The target is an archaeal SWIM-type domain-containing protein: MPMPDWIIEWIEKDRLVRNKYKISRKYLRRSKSMQFIEGEKKQDSEEWAWFKYMVISKKYGKYWVRYTDGLYECNCPFFSHRGICSHILGIAQLIDVWPKKETIFPSQKND

The starting binder is an antibody Fv: VH: EVTLKESGPALVKPTQTLTLTCTFSGFSLSDVRTAVGWIRQPPGKALEWLANISGRYLNIYNPSLKNRLTISKDTSKNQVVLTMTNMDPVDTATYYCAREYSFTFDVWGQGTMVTVSS VL: DIQMTQSPSSLSASVGDRVTITCLASEDILQSLAWYQQKPGKAPKLLIYAADKLQSGVPSRFSGSGSGTDYTLTISSLQPEDFATYYCQQLLKSPYTFGGGTKVEIK

This is the structural model for those sequences.
Amino acid sequence: MPMPDWIIEWIEKDRLVRNKYKISRKYLRRSKSMQFIEGEKKQDSEEWAWFKYMVISKKYGKYWVRYTDGLYECNCPFFSHRGICSHILGIAQLIDVWPKKETIFPSQKND
Amino acid sequence: EVTLKESGPALVKPTQTLTLTCTFSGFSLSDVRTAVGWIRQPPGKALEWLANISGRYLNIYNPSLKNRLTISKDTSKNQVVLTMTNMDPVDTATYYCAREYSFTFDVWGQGTMVTVSS
Amino acid sequence: DIQMTQSPSSLSASVGDRVTITCLASEDILQSLAWYQQKPGKAPKLLIYAADKLQSGVPSRFSGSGSGTDYTLTISSLQPEDFATYYCQQLLKSPYTFGGGTKVEIK
């Protein structure tokens, strides 16, 4: 499952994001820690319009991950700080659905 | 300060279409972490969630009412509009709009009473 | 649909009493639950989110607890302004259903 180049670069340059990527690999090994709750596909497509997952950590409790057409969000504090987290990285790797860069880094210079 | 206010008709006849407007301030639906929801409460009864609309134009409806509800927004006017078709006396209720932020309804409008009768 | 069963439907209590209100979900809601207070003629006010987190500006005498299907709102020492109706709501999956309410009245 190819991770987007811009996320690879982010993991390489941000030590805190890199740590969350490592944690996300642990969630992938314990697949029942990432539970699909609800969602809807786009009309006549296998592409998601939106979905919601729950990510369960034995140590830290439960977190909600929502996705809407390229936008991820999570109720964990690290998401509020960085716009990504181990929960989002885990879901993205699990189902091969990645955030769009502009939903995290809104461009005003390129517009 | 976050505020929301509902507006629309106080009286609707059976079979007519209800249109309610939620005008809000202190936040924007361009913030992708926010949504506006509609909730109703029949007199003396419990609250019932109707629909949500988010900054990504994702509309989620209560399945029991899905065929009767349409929710839309005008981001430039900070407004959300709920349309409910084929009104019936059992739809008599106070209708609220509320901000959903971080997976909860944290700020509510004052509500508007809608009576459906002949 | 996830059904939310609230109990009791009403209770009478005195100022200073400890009050406990229960909300039962028909399936595990993973602590995706909110508590609201509503006074007559007014909109609901958020008290507790994510089952046990106190909303900003809400007095510390309010607390929430629970997991799985069983959740509780506690008022540690009832005050005159706490006589109201209380609602729980699950926010795990749509439709985002409410409990039937608990009316707290002056004894």
């Amino acid at each position: 499952m190819p991770m987007p180049d811009w996320i690879i670069e982010w993991i390489e340059k941000d030590r805190l994001v890199r740590n969350k990527y490592k944690i996300s690999r642990k969630y992938l090994r314990r697949s029942k820690s990432m539970q699909f709750i609800e969602g809807e596909k786009k009309q006549d497509s296998e592409e998601w319009a939106w979905f919601k997952y729950m990510v369960i950590s034995k140590k830290y409790g439960k977190y909600w991950v929502r996705y809407t057409d390229g936008l991820y969000e999570c109720n964990c504090p690290f998401f509020s700080h960085r716009g990504i987290c181990s929960h989002i990285l885990g879901i993205a790797q699990l189902i091969d659905v990645w955030p769009k860069k502009e939903t995290i880094f809104p461009s005003q210079k390129n517009d | 300060e976050v505020t929301l206010k509902e507006s629309g008709p106080a009286l609707v006849k059976p079979t007519q279409t209800l249109t309610l407007t939620c005008t809000f301030s202190g936040f924007s639906l361009s913030d992708v972490r926010t949504a506006v929801g509609w909730i109703r409460q029949p007199p003396g009864k419990a609250l019932e969630w109707l629909a949500n609309i988010s900054g990504r134009y994702l509309n989620i409806y209560n399945p029991s009412l899905k065929n009767r509800l349409t929710i839309s927004k005008d981001t430039s006017k900070n407004q959300v509009v709920l349309t409910m078709t084929n009104m019936d006396p059992v739809d008599t209720a106070t209708y609220y709009c509320a901000r959903e932020y971080s997976f909860t309804f944290d700020v509510w409008g004052q509500g508007t009473m809608v009576t459906v009768s002949s | 649909d996830i059904q939310m069963t609230q109990s009791p439907s009403s209770l009478s209590a005195s100022v200073g009493d400890r009050v406990t209100i229960t909300c039962l979900a028909s399936e595990d809601i993973l602590q995706s639950l909110a508590w609201y207070q509503q006074k007559p003629g007014k909109a609901p006010k958020l008290l507790i989110y994510a089952a046990d987190k106190l909303q900003s500006g809400v007095p510390s005498r309010f607390s929430g607890s629970g997991s799985g299907t069983d959740y509780t709102l506690t008022i540690s020492s009832l005050q005159p302004e706490d006589f109201a109706t209380y609602y729980c709501q699950q926010l795990l999956k749509s439709p985002y259903t409410f409990g039937g309410g608990t009316k707290v009245e002056i004894k």

The site lies mostly on the target's strands, where W50, W64, I37, M54 and L71 offer nonpolar surface among the charged E38, K52, K62, R66 and E73, with D69 in an adjoining loop. Target residues carry no prefix, while H: and L: mark the binder's heavy and light chains, each numbered sequentially. The complexes are computer models, and every binding outcome is predicted from them rather than measured.

The first variant combines L:L30→F in CDR-L1 with L:L92→R in CDR-L3. L:L30 rests on M54 and K62, while L:L92 contacts I37 and W64 and hydrogen-bonds to K52 through its backbone. Predicted binding is far weaker than for the starting design, the current lead. No reliable pose emerges to show why.

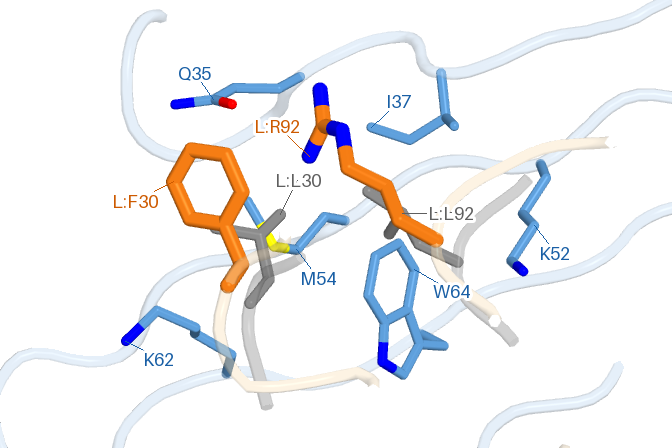
L:L92→R and L:L30→F near I37, M54, K62 and W64, with old side chains gray, new ones orange and target residues blue. Throughout, dashed lines are the polar contacts of just the one model drawn; the text goes by what most predictions agree on, which may be fewer bonds.

H:R56→V replaces a CDR-H2 arginine that touches T68 near the like-charged K100, and L:S94→G removes a CDR-L3 hydroxyl bonded to E38. The variant is inferior by the score. Its placement is uncertain, though losing that hydroxyl may contribute.

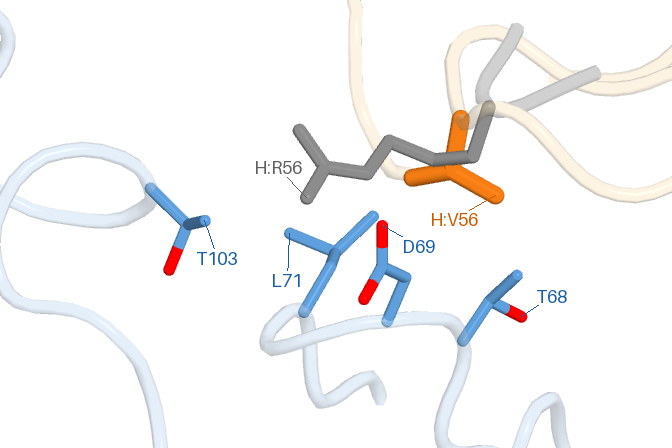
H:R56→V beside T68, D69 and L71.

H:I60→L alters the CDR-H2 contact with W50, while L:L92→S shortens the side chain against I37 and W64. Predicted binding is much weaker, and the model is too uncertain to supply a reason.

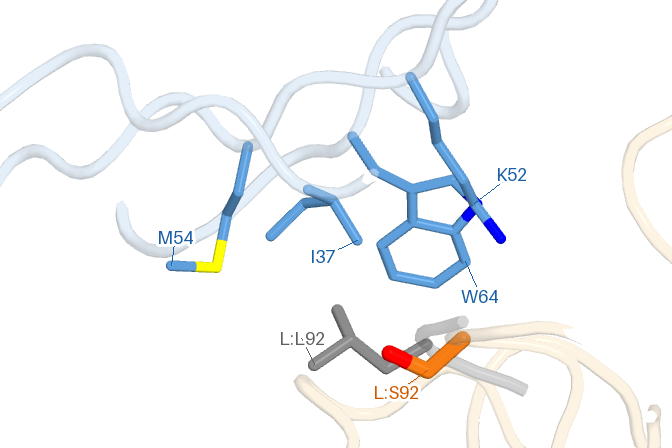
L:L92→S beside I37, K52 and W64.

H:R56→Y and L:S94→T change the residues facing T68 and E38, respectively. By the score, this pair is inferior to the current lead. There are no dependable contacts to interpret.

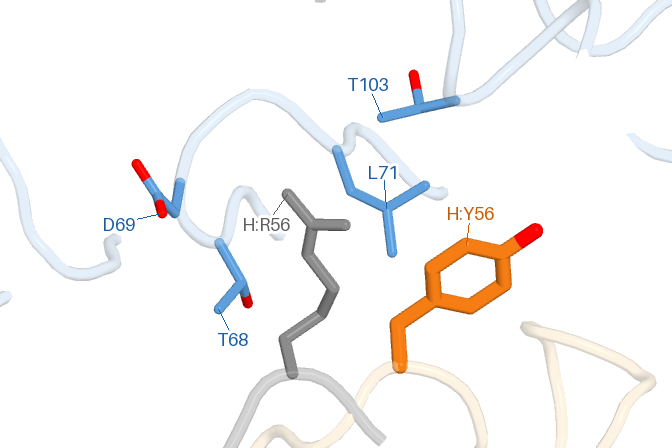
H:R56→Y near T68, D69 and L71.

H:V32→Q, H:I60→V and L:K93→V alter the CDR-H1 contact with L71, the contact with W50, and the CDR-L3 contact with I37 and E38. The result is far inferior by the score. The pose is unresolved, but polar glutamine may suit L71 poorly.

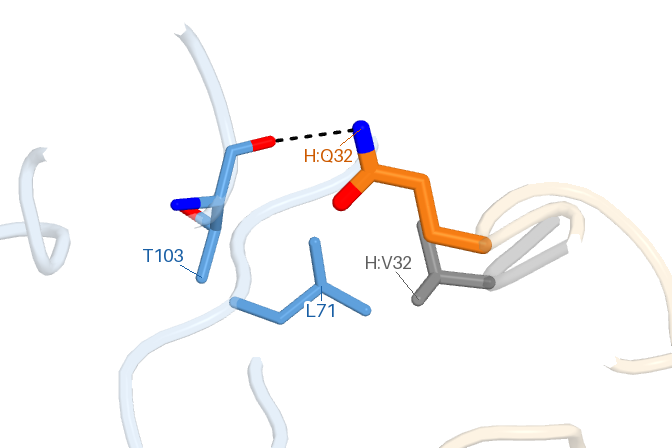
H:V32→Q beside L71 and T103.

H:V32→Y and L:K93→Y place aromatic rings where valine meets L71 and lysine meets I37 and E38. Predicted binding is far weaker, leaving the starting design as the current lead. Excess bulk is a possible cause, with no trustworthy pose to confirm it.

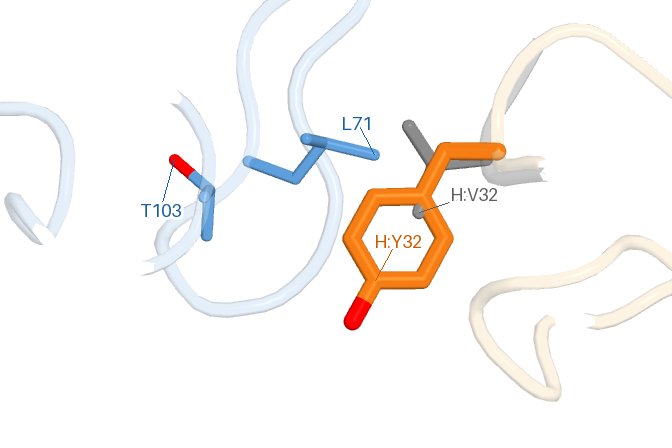
H:V32→Y near L71 and T103, with the variant laid onto the earlier design's pose.

Within CDR-H1, H:V32→I enlarges the residue against L71, and H:A35→L extends one with no steady target contact. Predicted binding is stronger, and the variant becomes the current lead. H:I32 keeps L71, H:L35 reaches R66 and H:Y57 now touches D69, although H:F103 loses E73. Added nonpolar packing probably helps, but neither mutation is tested alone.

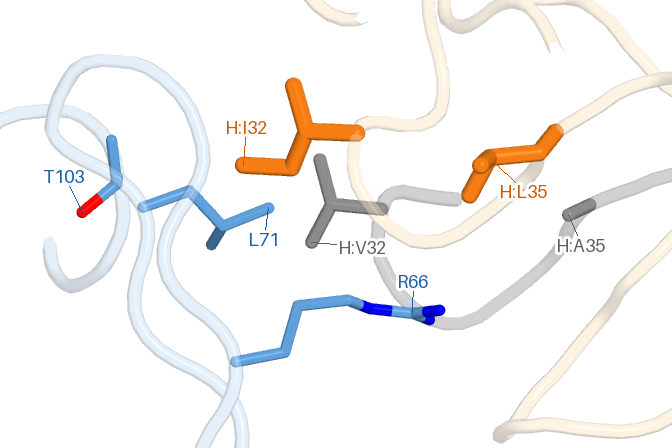
H:V32→I and H:A35→L with R66, L71 and T103.

Next come H:R56→Y, H:I60→L and L:S94→T. In the current lead, the arginine only grazes T103, the isoleucine lies against W50 and the serine bonds to E38. The variant is superior by the score, and all three mutations are kept. H:Y56 meets L71, while H:L60 and L:T94 preserve their predecessors' contacts. L:L30 gains W64, and L:Y96 loses its bond to E38. Tyrosine plausibly suits L71 better than arginine does. Yet all three mutations appeared in inferior variants earlier, so their value seems to depend on their combination or on the altered CDR-H1.

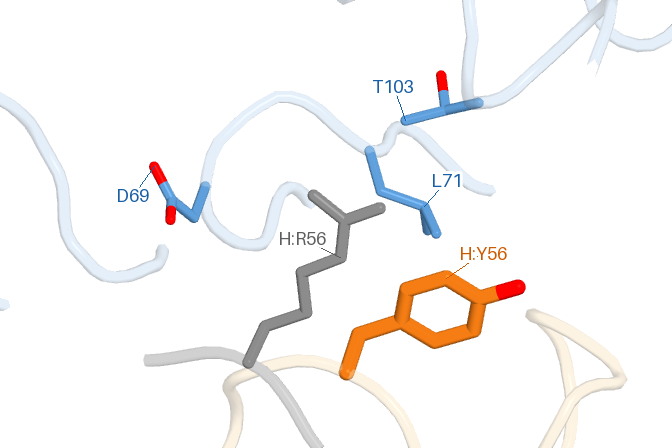
H:R56→Y with D69, L71 and T103.

H:Y57→K replaces the CDR-H2 ring lying on D69, and L:D52→S changes a CDR-L2 residue without steady contact. Predicted binding strengthens, making this the current lead. H:K57 forms a salt bridge with D69, despite the nearby K100, and H:Y56 settles against T68 and D69, bonding to the latter's backbone. These gains probably outweigh the lost contacts of H:I32 with F79 and L:L30 with W64.

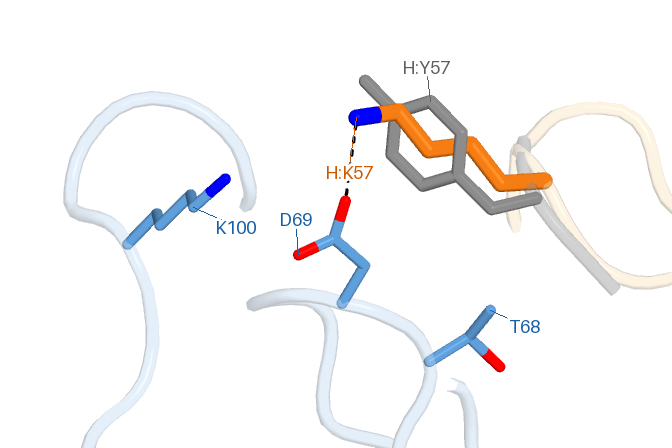
H:Y57→K with T68, D69 and K100.

H:T104→I changes a CDR-H3 residue with no steady contact, and L:Q31→E adds charge to a CDR-L1 residue hydrogen-bonded to K62. This pair is superior by the score and is carried forward. L:E31 makes a salt bridge with K62, a likely source of the gain since H:I104 still lacks a partner. K52 now bonds to L:Y96 and loses L:L91 and H:F103, while L:S32 eases off W64.

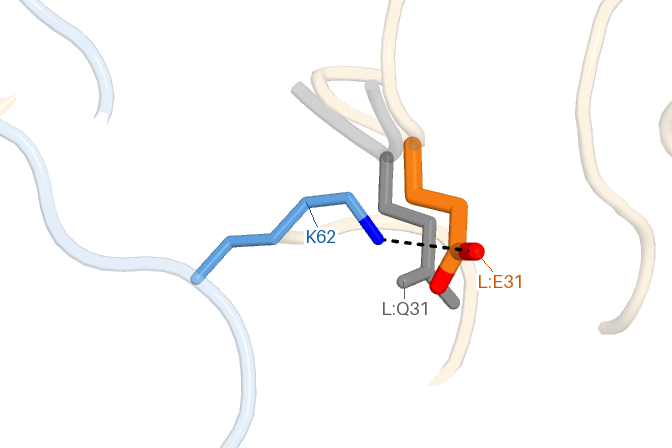
L:Q31→E beside K62.

H:K57→D reverses the charge paired with D69, while L:S32→F enlarges a CDR-L1 residue that skims M54 and W64. Predicted binding is far weaker. L:F32 lies against both, but H:D57 only brushes T68, and H:Y56 loses T68, T103 and its bond to D69. Repulsion from D69 may unsettle CDR-H2.

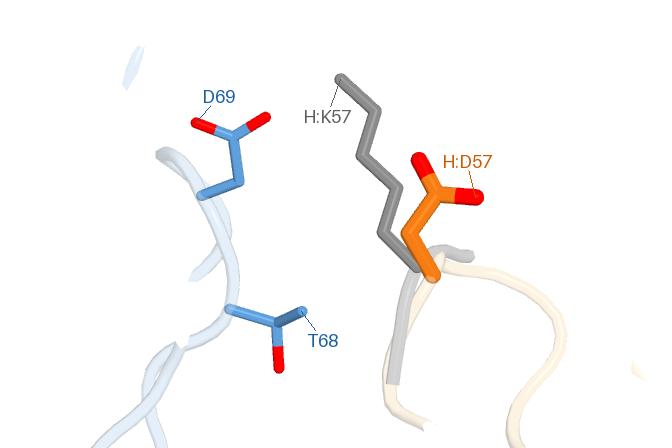
H:K57→D beside T68 and D69.

H:Y56→A removes the ring contacting T68, D69, L71 and T103, and H:L58→R replaces a CDR-H2 leucine spanning W50, R66 and T68. By the score, the variant is far inferior. H:A56 retains only T68, H:R58 brings positive charge close to R66, and H:K57 loses its packing against D69. Lost surface and repulsion probably both matter.

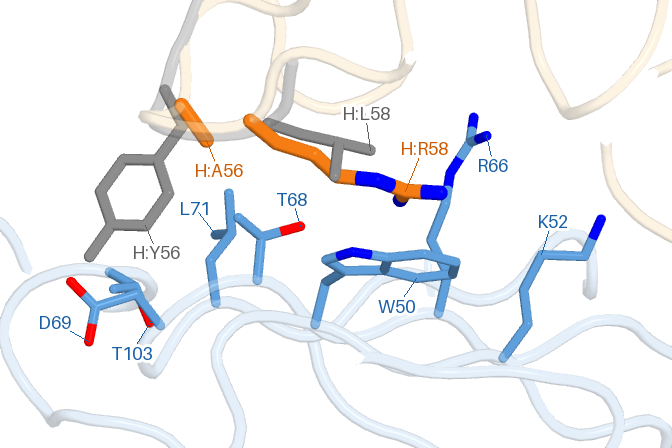
H:L58→R and H:Y56→A with W50, R66, T68, D69 and L71.

H:R33→Y in CDR-H1, H:L60→D and L:S32→M change residues that respectively contact F79, contact W50, and graze M54 and W64. Predicted binding is weaker. H:Y33 adds L71 and E73, and L:M32 rests on W64, but H:D60 hardly reaches W50 and H:F103 loses E73 and N75. Placing a carboxylate by the tryptophan may cost more than the new packing returns.

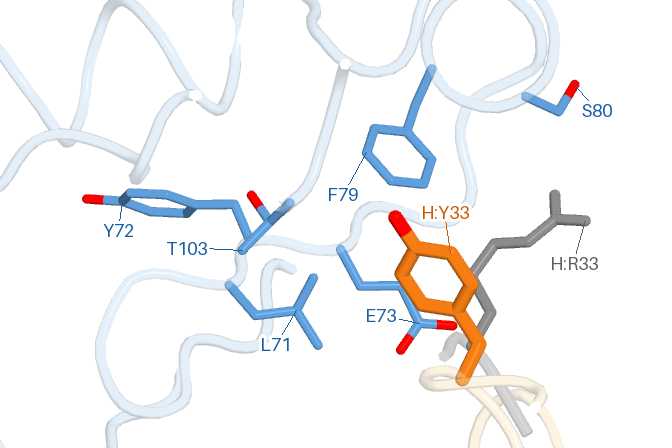
H:R33→Y with L71, E73 and F79.

H:L58→I reshapes the side chain on W50, R66 and T68, and L:E31→D shortens the partner of K62. The variant is inferior by the score. The salt bridge survives, but H:I58 contacts A49 and D69 instead, suggesting that leucine's shape matters as well as its hydrophobicity.

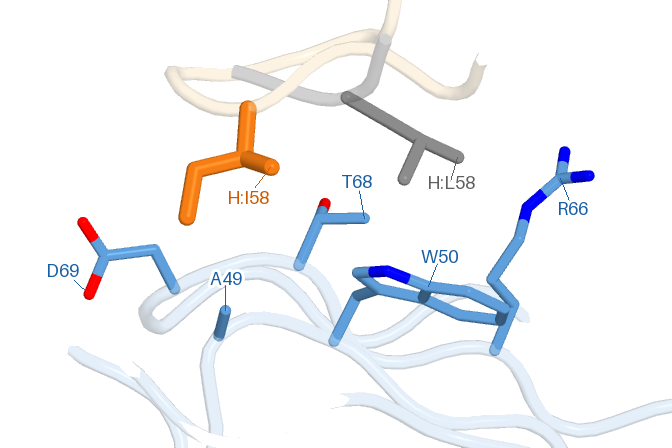
H:L58→I with A49, W50, R66, T68 and D69.

H:S102→N lengthens a CDR-H3 residue just within reach of N75, and L:L92→S trims the leucine on I37 and W64. Predicted binding is essentially unchanged, so the current lead stays. H:N102 lies against N75, while L:S92 loses I37 but keeps W64 and the backbone bond to K52. New contacts, including those of L:S32 with W64, may offset the loss.

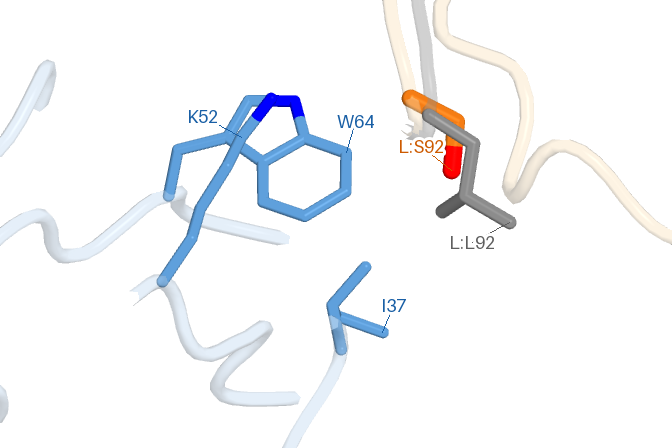
L:L92→S with I37, K52 and W64.

H:I32→A and L:T94→S shrink the residues against L71 and E38, while H:L58→K replaces the leucine on W50, R66 and T68. Weaker predicted binding follows. H:A32 still touches L71 and L:S94 still bonds to E38, but H:K58 packs only against W50 and sits near R66. As with arginine here, repulsion is a likely factor.

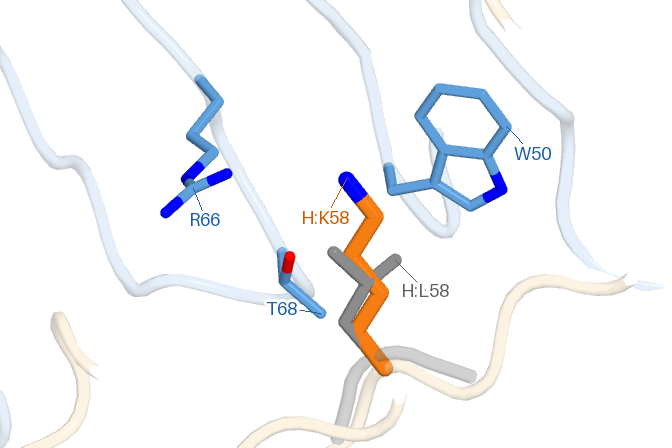
H:L58→K with W50, R66 and T68.

H:I32→V restores the original residue against L71, alongside L:L92→S at the contact with I37 and W64. The variant is about level by the score and is not adopted. H:V32 keeps L71, L:S92 keeps W64 and its backbone bond to K52, and L:S32 again engages W64. Both positions appear to tolerate these smaller residues in this background.

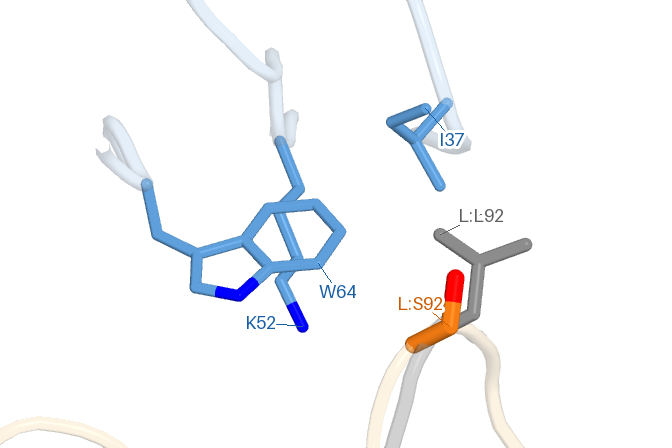
L:L92→S near I37, K52 and W64.

H:K57→S removes the charge paired with D69, H:F103→I replaces the CDR-H3 ring spanning W64, R66, E73, C74 and N75, and L:L30→F enlarges the residue on M54 and K62. Predicted binding stays about the same, and the current lead is retained. H:S57 only skims T68 and D69, H:I103 contacts K52, W64 and R66, and L:F30 adds I56. The new packing may balance the lost salt bridge.

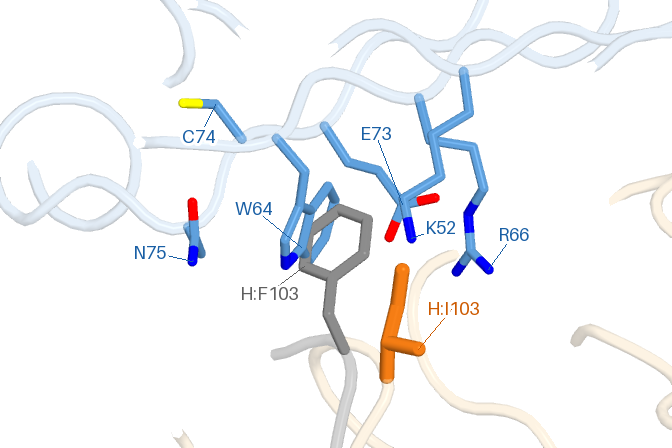
H:F103→I with K52, W64, R66, E73 and N75.

The best design overall carries H:V32→I, H:A35→L, H:R56→Y, H:Y57→K, H:I60→L, H:T104→I, L:Q31→E, L:D52→S and L:S94→T. Its interface is modelled with confidence, and its predicted binding is far stronger than that of the starting design.

Its sequence is: VH: EVTLKESGPALVKPTQTLTLTCTFSGFSLSDIRTLVGWIRQPPGKALEWLANISGYKLNLYNPSLKNRLTISKDTSKNQVVLTMTNMDPVDTATYYCAREYSFIFDVWGQGTMVTVSS VL: DIQMTQSPSSLSASVGDRVTITCLASEDILESLAWYQQKPGKAPKLLIYAASKLQSGVPSRFSGSGSGTDYTLTISSLQPEDFATYYCQQLLKTPYTFGGGTKVEIK

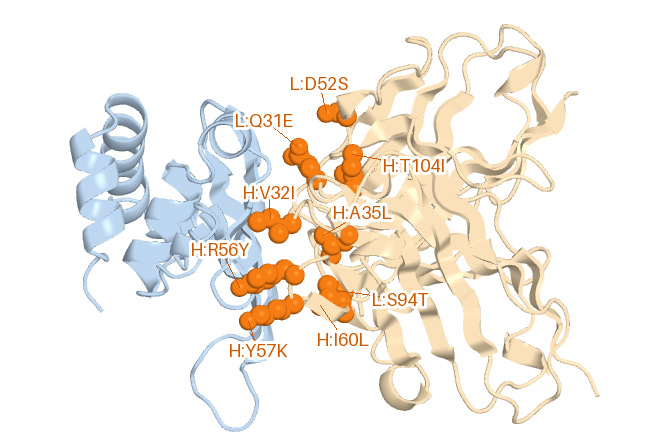
The final complex, with the target pale blue, the binder pale orange and side chains that differ from the start as orange spheres.

Against this target, the predictions favor nonpolar packing supported by complementary charges, although no mutation is tested alone. CDR-H2 appears central, with tyrosine at H:56 across T68, D69 and L71, lysine at H:57 opposite D69, and leucines at H:58 and H:60 against W50. In CDR-H1 they favor a modest aliphatic residue at H:32 on L71 and leucine at H:35 by R66. The best design also retains H:E100 paired with R66 and a hydrophobic residue at H:103 over W64 and R66. On the light chain, the favored features are glutamate at L:31 facing K62, a hydroxyl at L:94 for E38, and a backbone bond from L:92 to K52.

The predictions argue against acidic residues facing D69 or W50, positive charge or isoleucine at H:58, small side chains at H:56 and, more tentatively, glutamine or tyrosine at H:32 and arginine at L:92. They also suggest that mutations disfavored in one background deserve another test once neighboring packing has changed.